The starting design is a 121-residue nanobody that lies across a set of strands, and the loops beside them, on an N-acetyltransferase from the FCB group of bacteria.

Target sequence: MVNHDIKLSEQDHKGRAYLEIDGQTRAEMTYSLAGSKLLIIDHTEVDESLQGQGVGRKLLDKVIELVRERKLKVLPLCPYAKAQFEKDENIQDVLRGK

Starting nanobody: QVQLVESGGGLVQAGGSLRLSCAASGFTSDDLQTWWYRQAPGKEREWVAAIFTGIRETWYADSVKGRFTISRDNAKNTVYLQMNSLKPEDTAVYYCNVNALEGGGRRPDYWGQGTQVTVSA

Backbone model:
């Protein structure tokens, strides 16, 4: 069962939110920090065996938590994240230009 | 095989200008992220500027905003860092870093060997 154990790692202004099972990354959302105010969501990947379980959204929620803590704005380049922001007005406040 | 060739460093008096180049080859994607970092003796490496060619956007560290400009010549696959109004505090080895965001997960970063910039008072 996939739960809420989404980890963060970050180095050199680049980072990821990820799910690790038995020492293996099984899902991740990568981001870049551009300047002091912008987080760019670059890529999302979820192992085939985990699809349909809301893992992608859990990754996104973890990234948004970080964005709100650091008072950043988000540019979602990856298609998954872009679609989530388009569908959910409750998270659109962190989009760049809002 | 990926190759990065940095050039353009040198010695300049405060207030002067230099243009650094980062020529990239061996990448299969045109959607590249190019970063400039610098490291002064005894200090941690710090980020300076970035250009993402896929979305045509650029960003700068606060310490260089208004003085440095990052740009790309698509025909030459070369990213430039134009450094104006240089200060002694800009003295450092400057590194370019490139990665591509096409395909699967994040690819390993590629680093140049660095080019020395020295700004005399």
């Amino acid at each position: 069962m996939v739960n809420h154990d989404i980890k963060l790692s970050e180095q050199d202004h680049k980072g990821r939110a990820y799910l690790e099972i038995d020492g293996q990354t099984r899902a991740e959302m990568t981001y870049s920090l551009a300047g002091s105010k912008l987080l760019i969501i670059d890529h999302t990947e979820v192992d085939e065996s985990l699809q349909g379980q809301g893992v992608g959204r859990k990754l996104l929620d973890k990234v948004i938590e970080l964005v709100r803590e650091r008072k950043l704005k988000v540019l979602p380049l990856c298609p998954y994240a872009k679609a989530q922001f388009e569908k959910d007005e409750n998270i659109q406040d962190v989009l760049r230009g809002k | 095989q990926v190759q990065l060739v940095e050039s353009g460093g040198g010695l300049v008096q405060a207030g002067g200008s230099l243009r650094l180049s980062c020529a990239a080859s061996g990448f299969t994607s045109d959607d590249l992220q190019t970063w400039w970092y610098r490291q002064a003796p005894g200090k941690e490496r710090e980020w300076v500027a970035a250009i993402f060619t896929g979305i045509r956007e650029t960003w700068y560290a606060d310490s260089v905003k208004g003085r440095f400009t990052i740009s790309r010549d698509n025909a030459k696959n070369t990213v430039y860092l134009q450094m104006n109004s240089l200060k002694p505090e800009d003295t450092a080895v400057y590194y370019c870093n490139v990665n591509a965001l096409e395909g699967g997960g994040r690819r390993p970063d590629y680093w140049g060997q660095g080019t020395q910039v020295t700004v005399s008072a």

Numbering is sequential along each chain rather than by an antibody scheme. Every structure and binding change here is a computational prediction, not an observation.

The binder's CDR2 covers a greasy patch: F52 rests on target I40, I55 on L77, and W59 on A34, L38 and I40, while E57 forms a salt bridge with R96. In CDR1, Q33 hydrogen-bonds to target D42 and W35 lies against K14 and S32. Framework residues Y37 and W47 meet the target's D12 and H13, respectively. From CDR3, N97 and D109 engage target K14, and L101 leans on D42. Each candidate is built on, and compared with, the best design so far, which I call the working design.

In this binder, F52->V is predicted to reduce binding. The CDR2 phenylalanine covers target I40, and with valine the complex cannot be placed reliably. Valine is hydrophobic too, but probably too short to fill the ring's space.

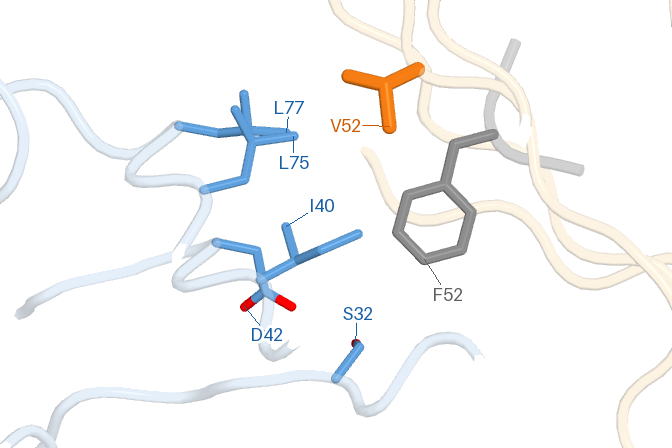
F52->V near target I40, L75 and L77, with the old side chain gray, the new one orange and target residues blue. These views use one predicted model apiece and draw its polar contacts as dashes; only those that persist from model to model count as bonds in the text.

Computationally, the candidate carrying E57->P/L101->K/G105->S binds less well than the working design, and its pose is uncertain. Proline in CDR2 cannot keep the salt bridge to target R96. In CDR3, lysine replaces the leucine against target D42, and serine a glycine that brushes H43 and E45. Any of the three could be responsible.

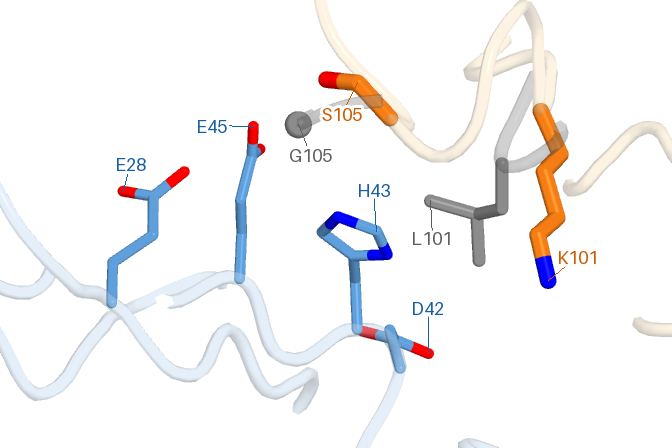
L101->K and G105->S overlaid on the earlier pose, near target E28, D42, H43 and E45.

R107->Y is likely a wash. This CDR3 arginine has no lasting partner, whereas tyrosine lies against target H43 and hydrogen-bonds to it. The added contacts bring no evident benefit, so the arginine stays.

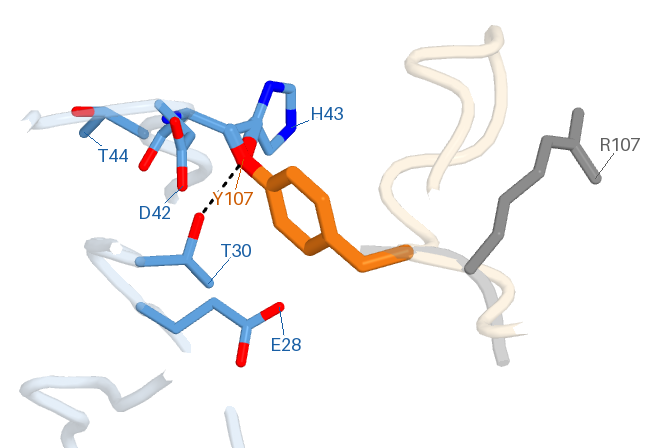
R107->Y near target E28, D42 and H43.

For the neighboring R106->Y, the predicted outcome is a gain. The arginine only grazes target E28 and T30; the tyrosine meets L77 and makes a backbone-to-backbone hydrogen bond with D42. Binder R107 now reaches target E28 and H43, and Y37 touches K14. Since a backbone bond needs no particular side chain, I suspect the ring helps by seating CDR3 differently. This becomes the working design.

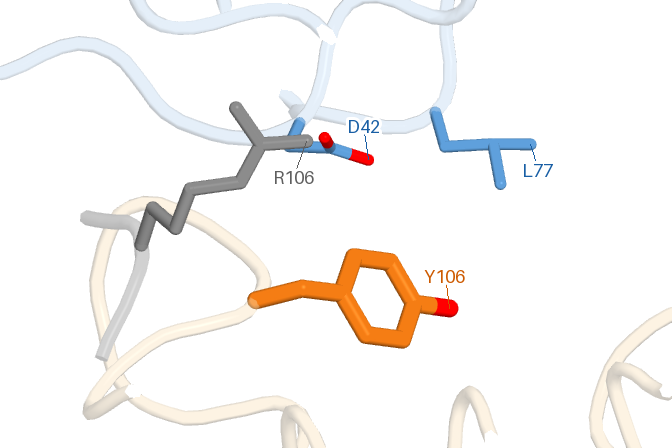
R106->Y by target D42 and L77, with the old binder overlaid on the new pose.

Here is the prediction for E57->Q/G103->L/G105->E/Y106->I: binding is down, with no dependable pose. Glutamine removes the charge facing target R96, and isoleucine the ring against L77. The two CDR3 glycines skim target P79, and G105 also D42, so larger or acidic replacements may fit poorly.

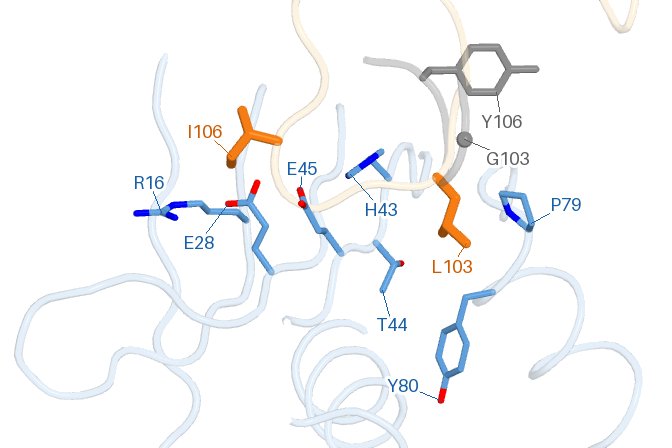
Y106->I and G103->L overlaid on the earlier pose, near target E28, H43, E45 and P79.

D30->S/D31->N/R56->G/Y106->R weakens modelled binding and leaves the pose unresolved. The two CDR1 aspartates and R56 in CDR2 hold no steady contacts. Undoing the helpful tyrosine against target L77 is the natural suspect, though the others could affect loop shape.

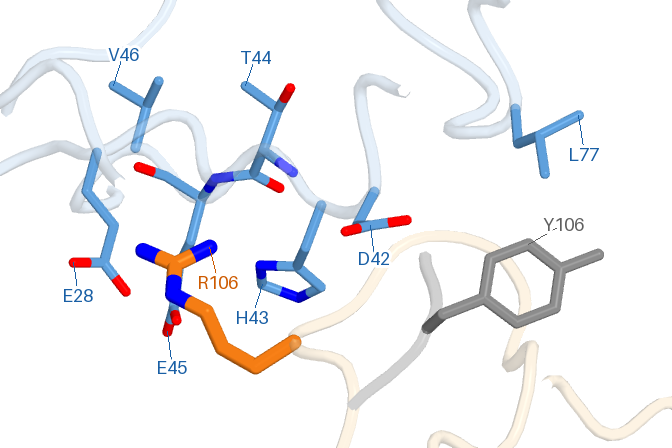
Y106->R overlaid on the earlier pose, near target E28, D42 and L77.

The candidate carrying Q33->R is computed to bind comparably to the working design. In CDR1, the hydrogen bond to target D42 becomes a salt bridge, and the arginine also bonds to S32. The pose shifts: binder Y37 gains hydrogen bonds to target H13 but leaves K14, W35 trades S32 for H13, and W47 loses H13. These changes may cancel, and the substitution is not kept.

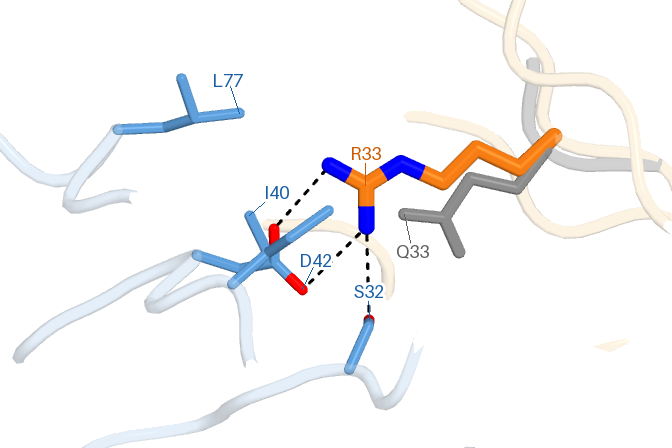
Q33->R near target S32, I40 and D42, with the old binder overlaid on the new pose.

N99->D is likely a large setback. This CDR3 asparagine just reaches target K14, so an acid looks like a sensible partner, yet no credible pose emerges. The contacts do not explain the loss.

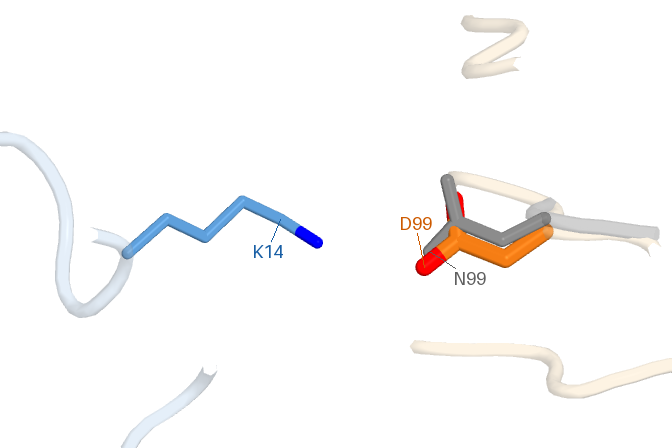
N99->D overlaid on the earlier pose, beside target K14.

The computed outcome for D109->S is a gain. The CDR3 aspartate, paired with target K14 at the start, by now only grazes it, and serine makes no steady contact. Binder Y37, however, gains a hydrogen bond to K14 and contact with H13. The benefit seems indirect, perhaps from freeing the lysine, and S109 joins the working design.

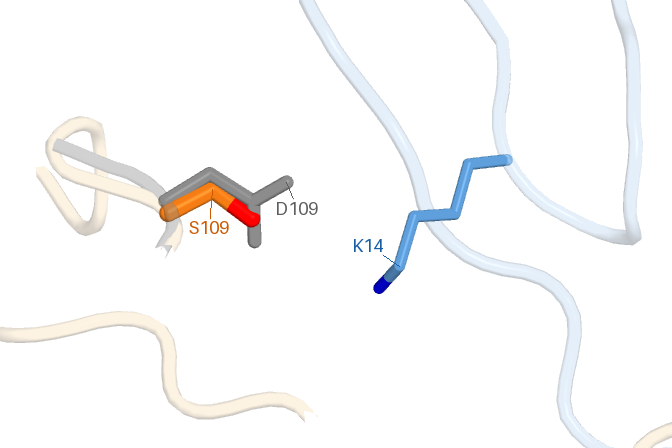
D109->S beside target K14.

Here is the prediction for N99->D on this new background: binding is sharply down. The asparagine lightly touches target K14 and S32, and aspartate again leaves the complex without a trustworthy pose. Competition with binder D109 for the lysine therefore cannot be the whole explanation.

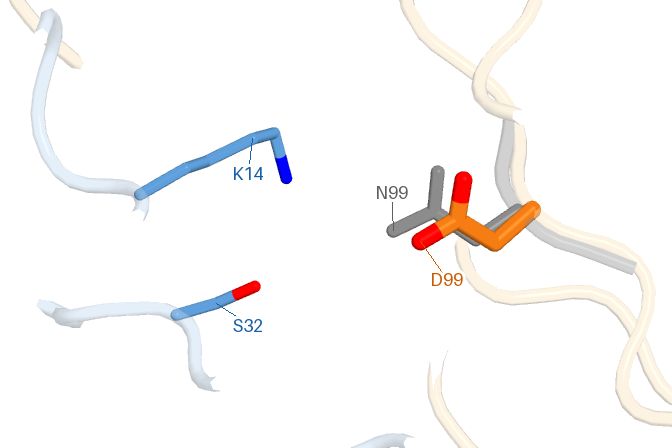
N99->D overlaid on the earlier pose, near target K14 and S32.

In this binder, F52->S/I55->L/N99->S/G105->D is expected to cut binding severely, and the pose is undefined. In CDR2, serine removes the ring covering target I40 and L77, while leucine reshapes the other contact with L77. In CDR3, N99 shrinks beside target K14 and an acid arrives near D42. Losing F52 is a plausible contributor, given the valine result.

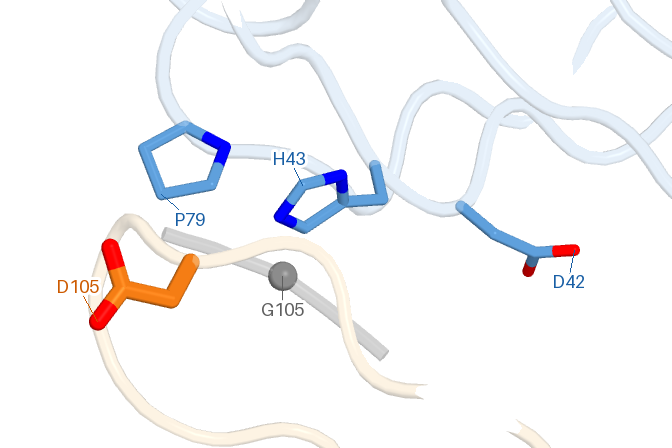
G105->D overlaid on the earlier pose, near target D42, H43 and P79.

Computationally, the candidate carrying R107->Y compares unfavorably with the working design. The arginine now lies against target H43 and forms a salt bridge with E45; tyrosine keeps only the H43 contact. The same swap was neutral when the arginine had no partner, which suggests that the lost charge pair is the cost.

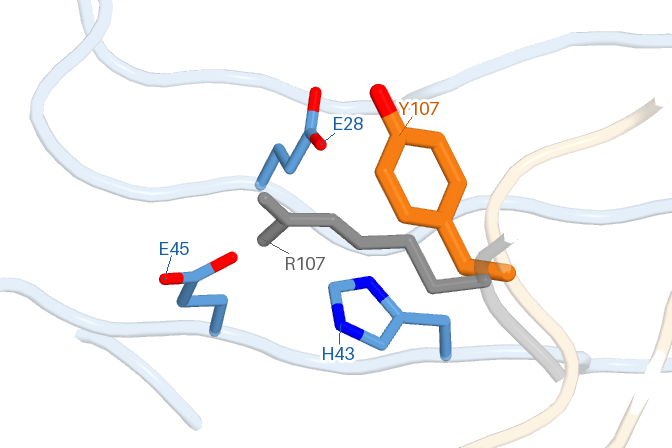
R107->Y near target E28, H43 and E45.

E57->Y/G104->D/R107->N is likely a major setback, and the model cannot settle on a pose. It removes the side chains making two salt bridges, to target R96 from CDR2 and to E45 from CDR3. It also puts an acid where glycine skims target H43, T44, C78 and P79. Their separate costs are unknown.

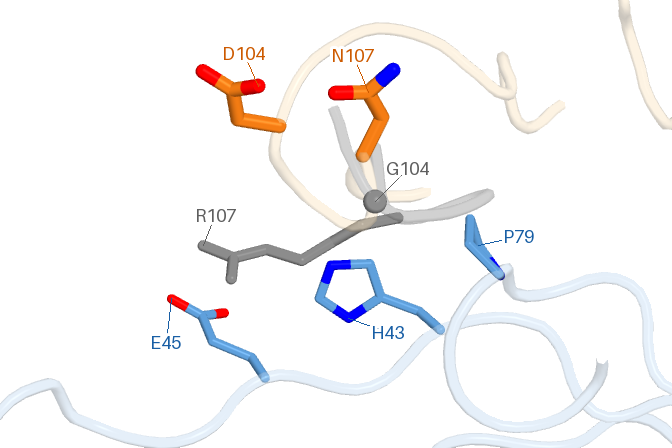
G104->D and R107->N overlaid on the earlier pose, near target H43, E45 and P79.

For I55->F/G104->Q/G105->D, the predicted outcome is a heavy loss, with no reliable placement. Phenylalanine enlarges the CDR2 residue on target L77, and both CDR3 glycines acquire side chains close to H43 and P79. Crowding there, or repulsion from target D42, is conceivable but untested on its own.

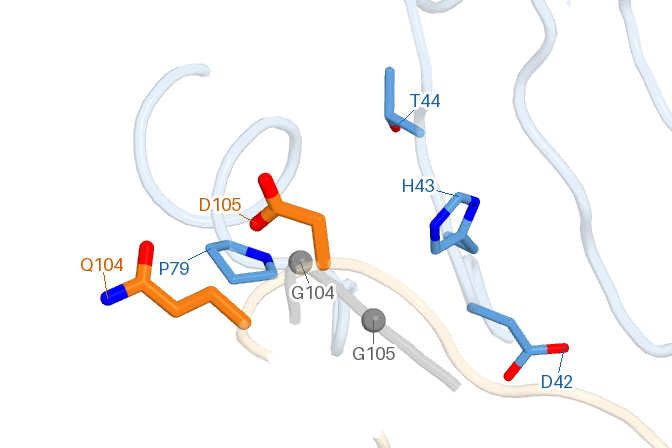
G104->Q and G105->D overlaid on the earlier pose, near target D42, H43 and P79.

Here is the computed call for Q33->A/G54->R/Y106->R: binding is far down. Alanine loses the hydrogen bond to target D42, and R54 in CDR2 finds no partner. R106 gives up target D42 and L77, making a backbone hydrogen bond to E28 but lying against R16, a like charge. The binder shifts, and its Y37 lets go of target K14. New contacts, including a salt bridge from binder D62 to target R96, apparently do not compensate.

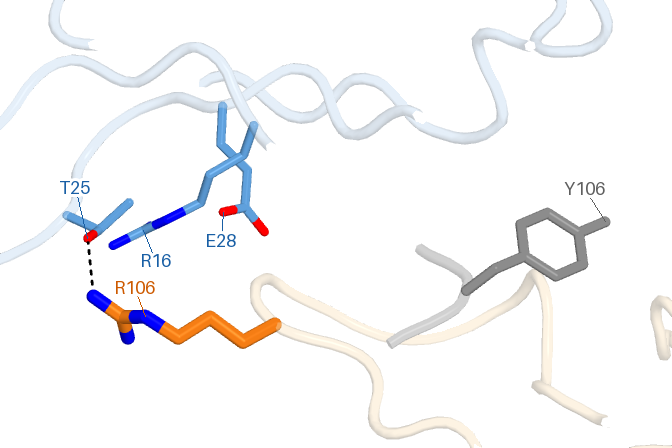
Y106->R near target R16, T25 and E28, with the old binder overlaid on the new pose.

F52->H/W59->F/N97->R/Y106->G greatly reduces predicted binding and yields no convincing pose. Three aromatics facing the target's I40, L38, L75 and L77 become more polar, smaller or absent. Arginine also brings a positive charge to where N97 hydrogen-bonds with target K14. Each change could plausibly hurt.

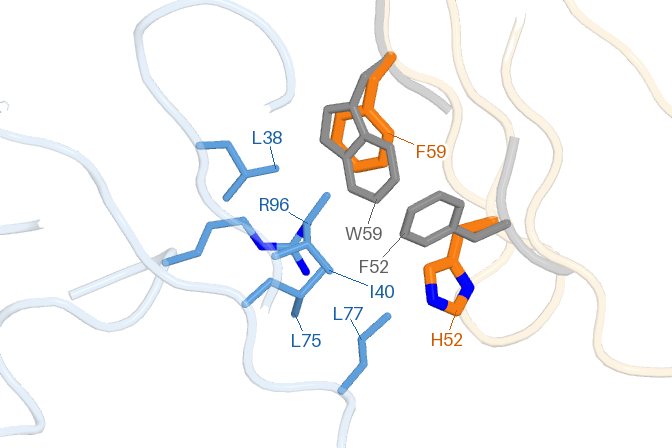
W59->F and F52->H overlaid on the earlier pose, near target L38, I40, L75 and L77.

Computationally, the candidate carrying Q33->R/W59->Y/N99->D/G104->T binds far better than the working design, and replaces it. R33 pairs with target D42 and hydrogen-bonds to S32, though it sits near the positive K14. D99 now forms a salt bridge with that lysine. Y59 keeps target L38 and exchanges L75 for A34 and G35, while T104 makes a backbone hydrogen bond to H43. As the pose shifts, binder W35 leaves target A34 and I40 for H13 and the L33 backbone, and Y37 gains D12 but loses its bond to K14.

Alone, Q33->R was neutral and N99->D twice very unfavorable. My reading is that the acid offsets the two neighboring positive charges while the arginine helps position it, but no candidate separates that pair from the other two substitutions.

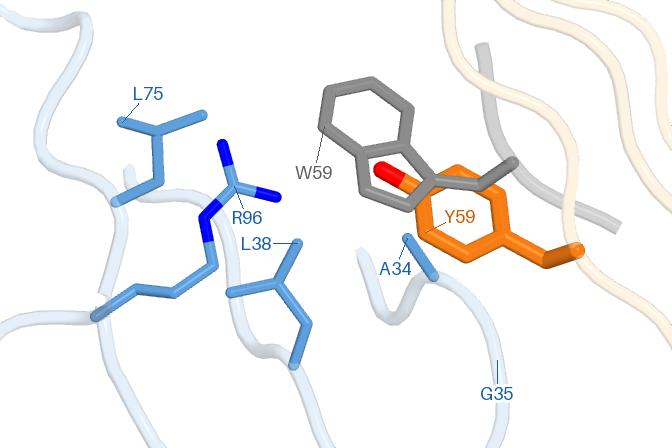
W59->Y near target A34, G35, L38 and L75.

R33->Y/W35->T/F52->I is likely a severe setback, leaving the pose in doubt. CDR1 loses both the charge that pairs with target D42 and the indole lying across H13 and S32, while CDR2 loses its ring on A34 and I40. Several central contacts are disturbed together, so I cannot apportion the loss.

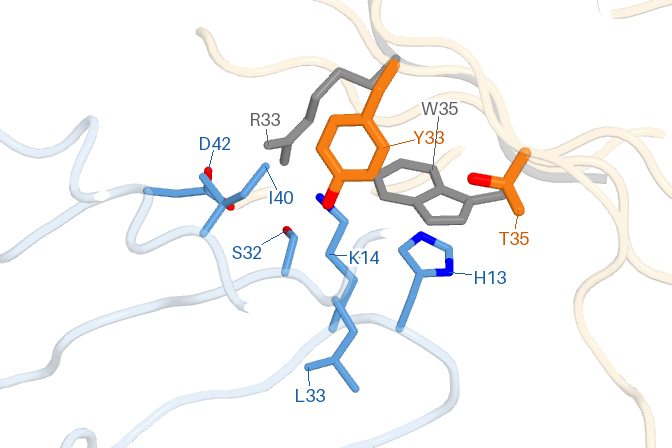
R33->Y and W35->T overlaid on the earlier pose, near target H13, K14, S32 and D42.

The modelled outcome for I55->F/Y59->W/T104->S is a gain, and all three are kept. F55 rests on target L75, as the isoleucine does at this stage. The restored tryptophan holds target A34 and G35 but not L38, and serine only brushes H43, losing the backbone bond. Further along CDR3, Y106 gains contact and a hydrogen bond with target E28, and R107 a backbone bond to K14. The benefit may come from that rearrangement or from the larger rings; no single substitution can claim it.

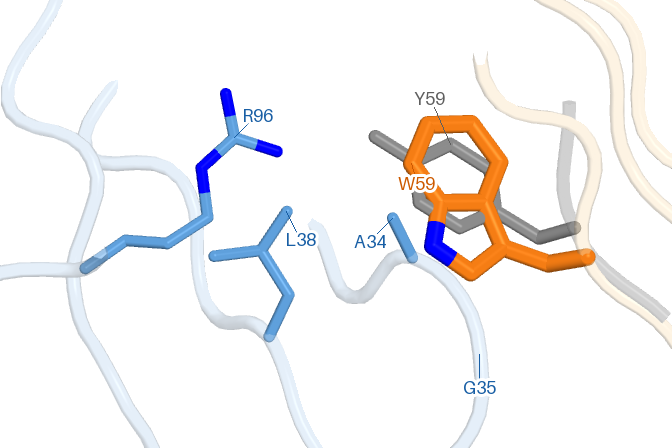
Y59->W near target A34, G35, L38 and R96.

This last candidate is the best overall, with a confidently modelled interface and predicted binding far better than the start. It carries Q33->R/I55->F/N99->D/G104->S/R106->Y/D109->S.

Final sequence: QVQLVESGGGLVQAGGSLRLSCAASGFTSDDLRTWWYRQAPGKEREWVAAIFTGFRETWYADSVKGRFTISRDNAKNTVYLQMNSLKPEDTAVYYCNVDALEGSGYRPSYWGQGTQVTVSA

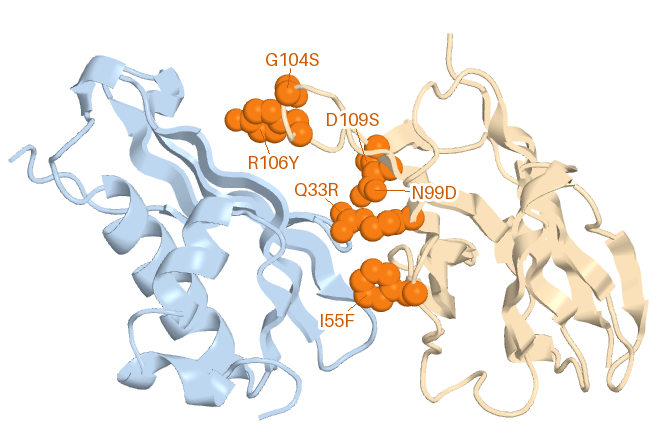
The final complex, with the target pale blue, the binder pale orange and side chains that differ from the start as orange spheres.

The predictions favor a binder that covers the target's A34, G35, I40 and L75 with aromatics, here F52, F55 and W59, with E57 alongside to pair with target R96. On the polar part of the strands they favor matched charges: R33 against target D42 and D99 against K14, an acid that succeeds only in a combination including R33. The target's D12 and H13 are held by binder W35, Y37, N97 and W111, with a salt bridge from framework R45 to D12. In CDR3, the preferences are tyrosine at 106, which ends against target E28, H43 and E45, arginine at 107, and serine rather than aspartate at 109.

The predictions argue against shrinking F52, installing D99 alone, or removing R107 while it has an acidic partner. Replacing E57, W35, Y106 or G105, or putting aspartate or glutamine at 104, also goes with losses, but only in combinations, so those warnings are less certain.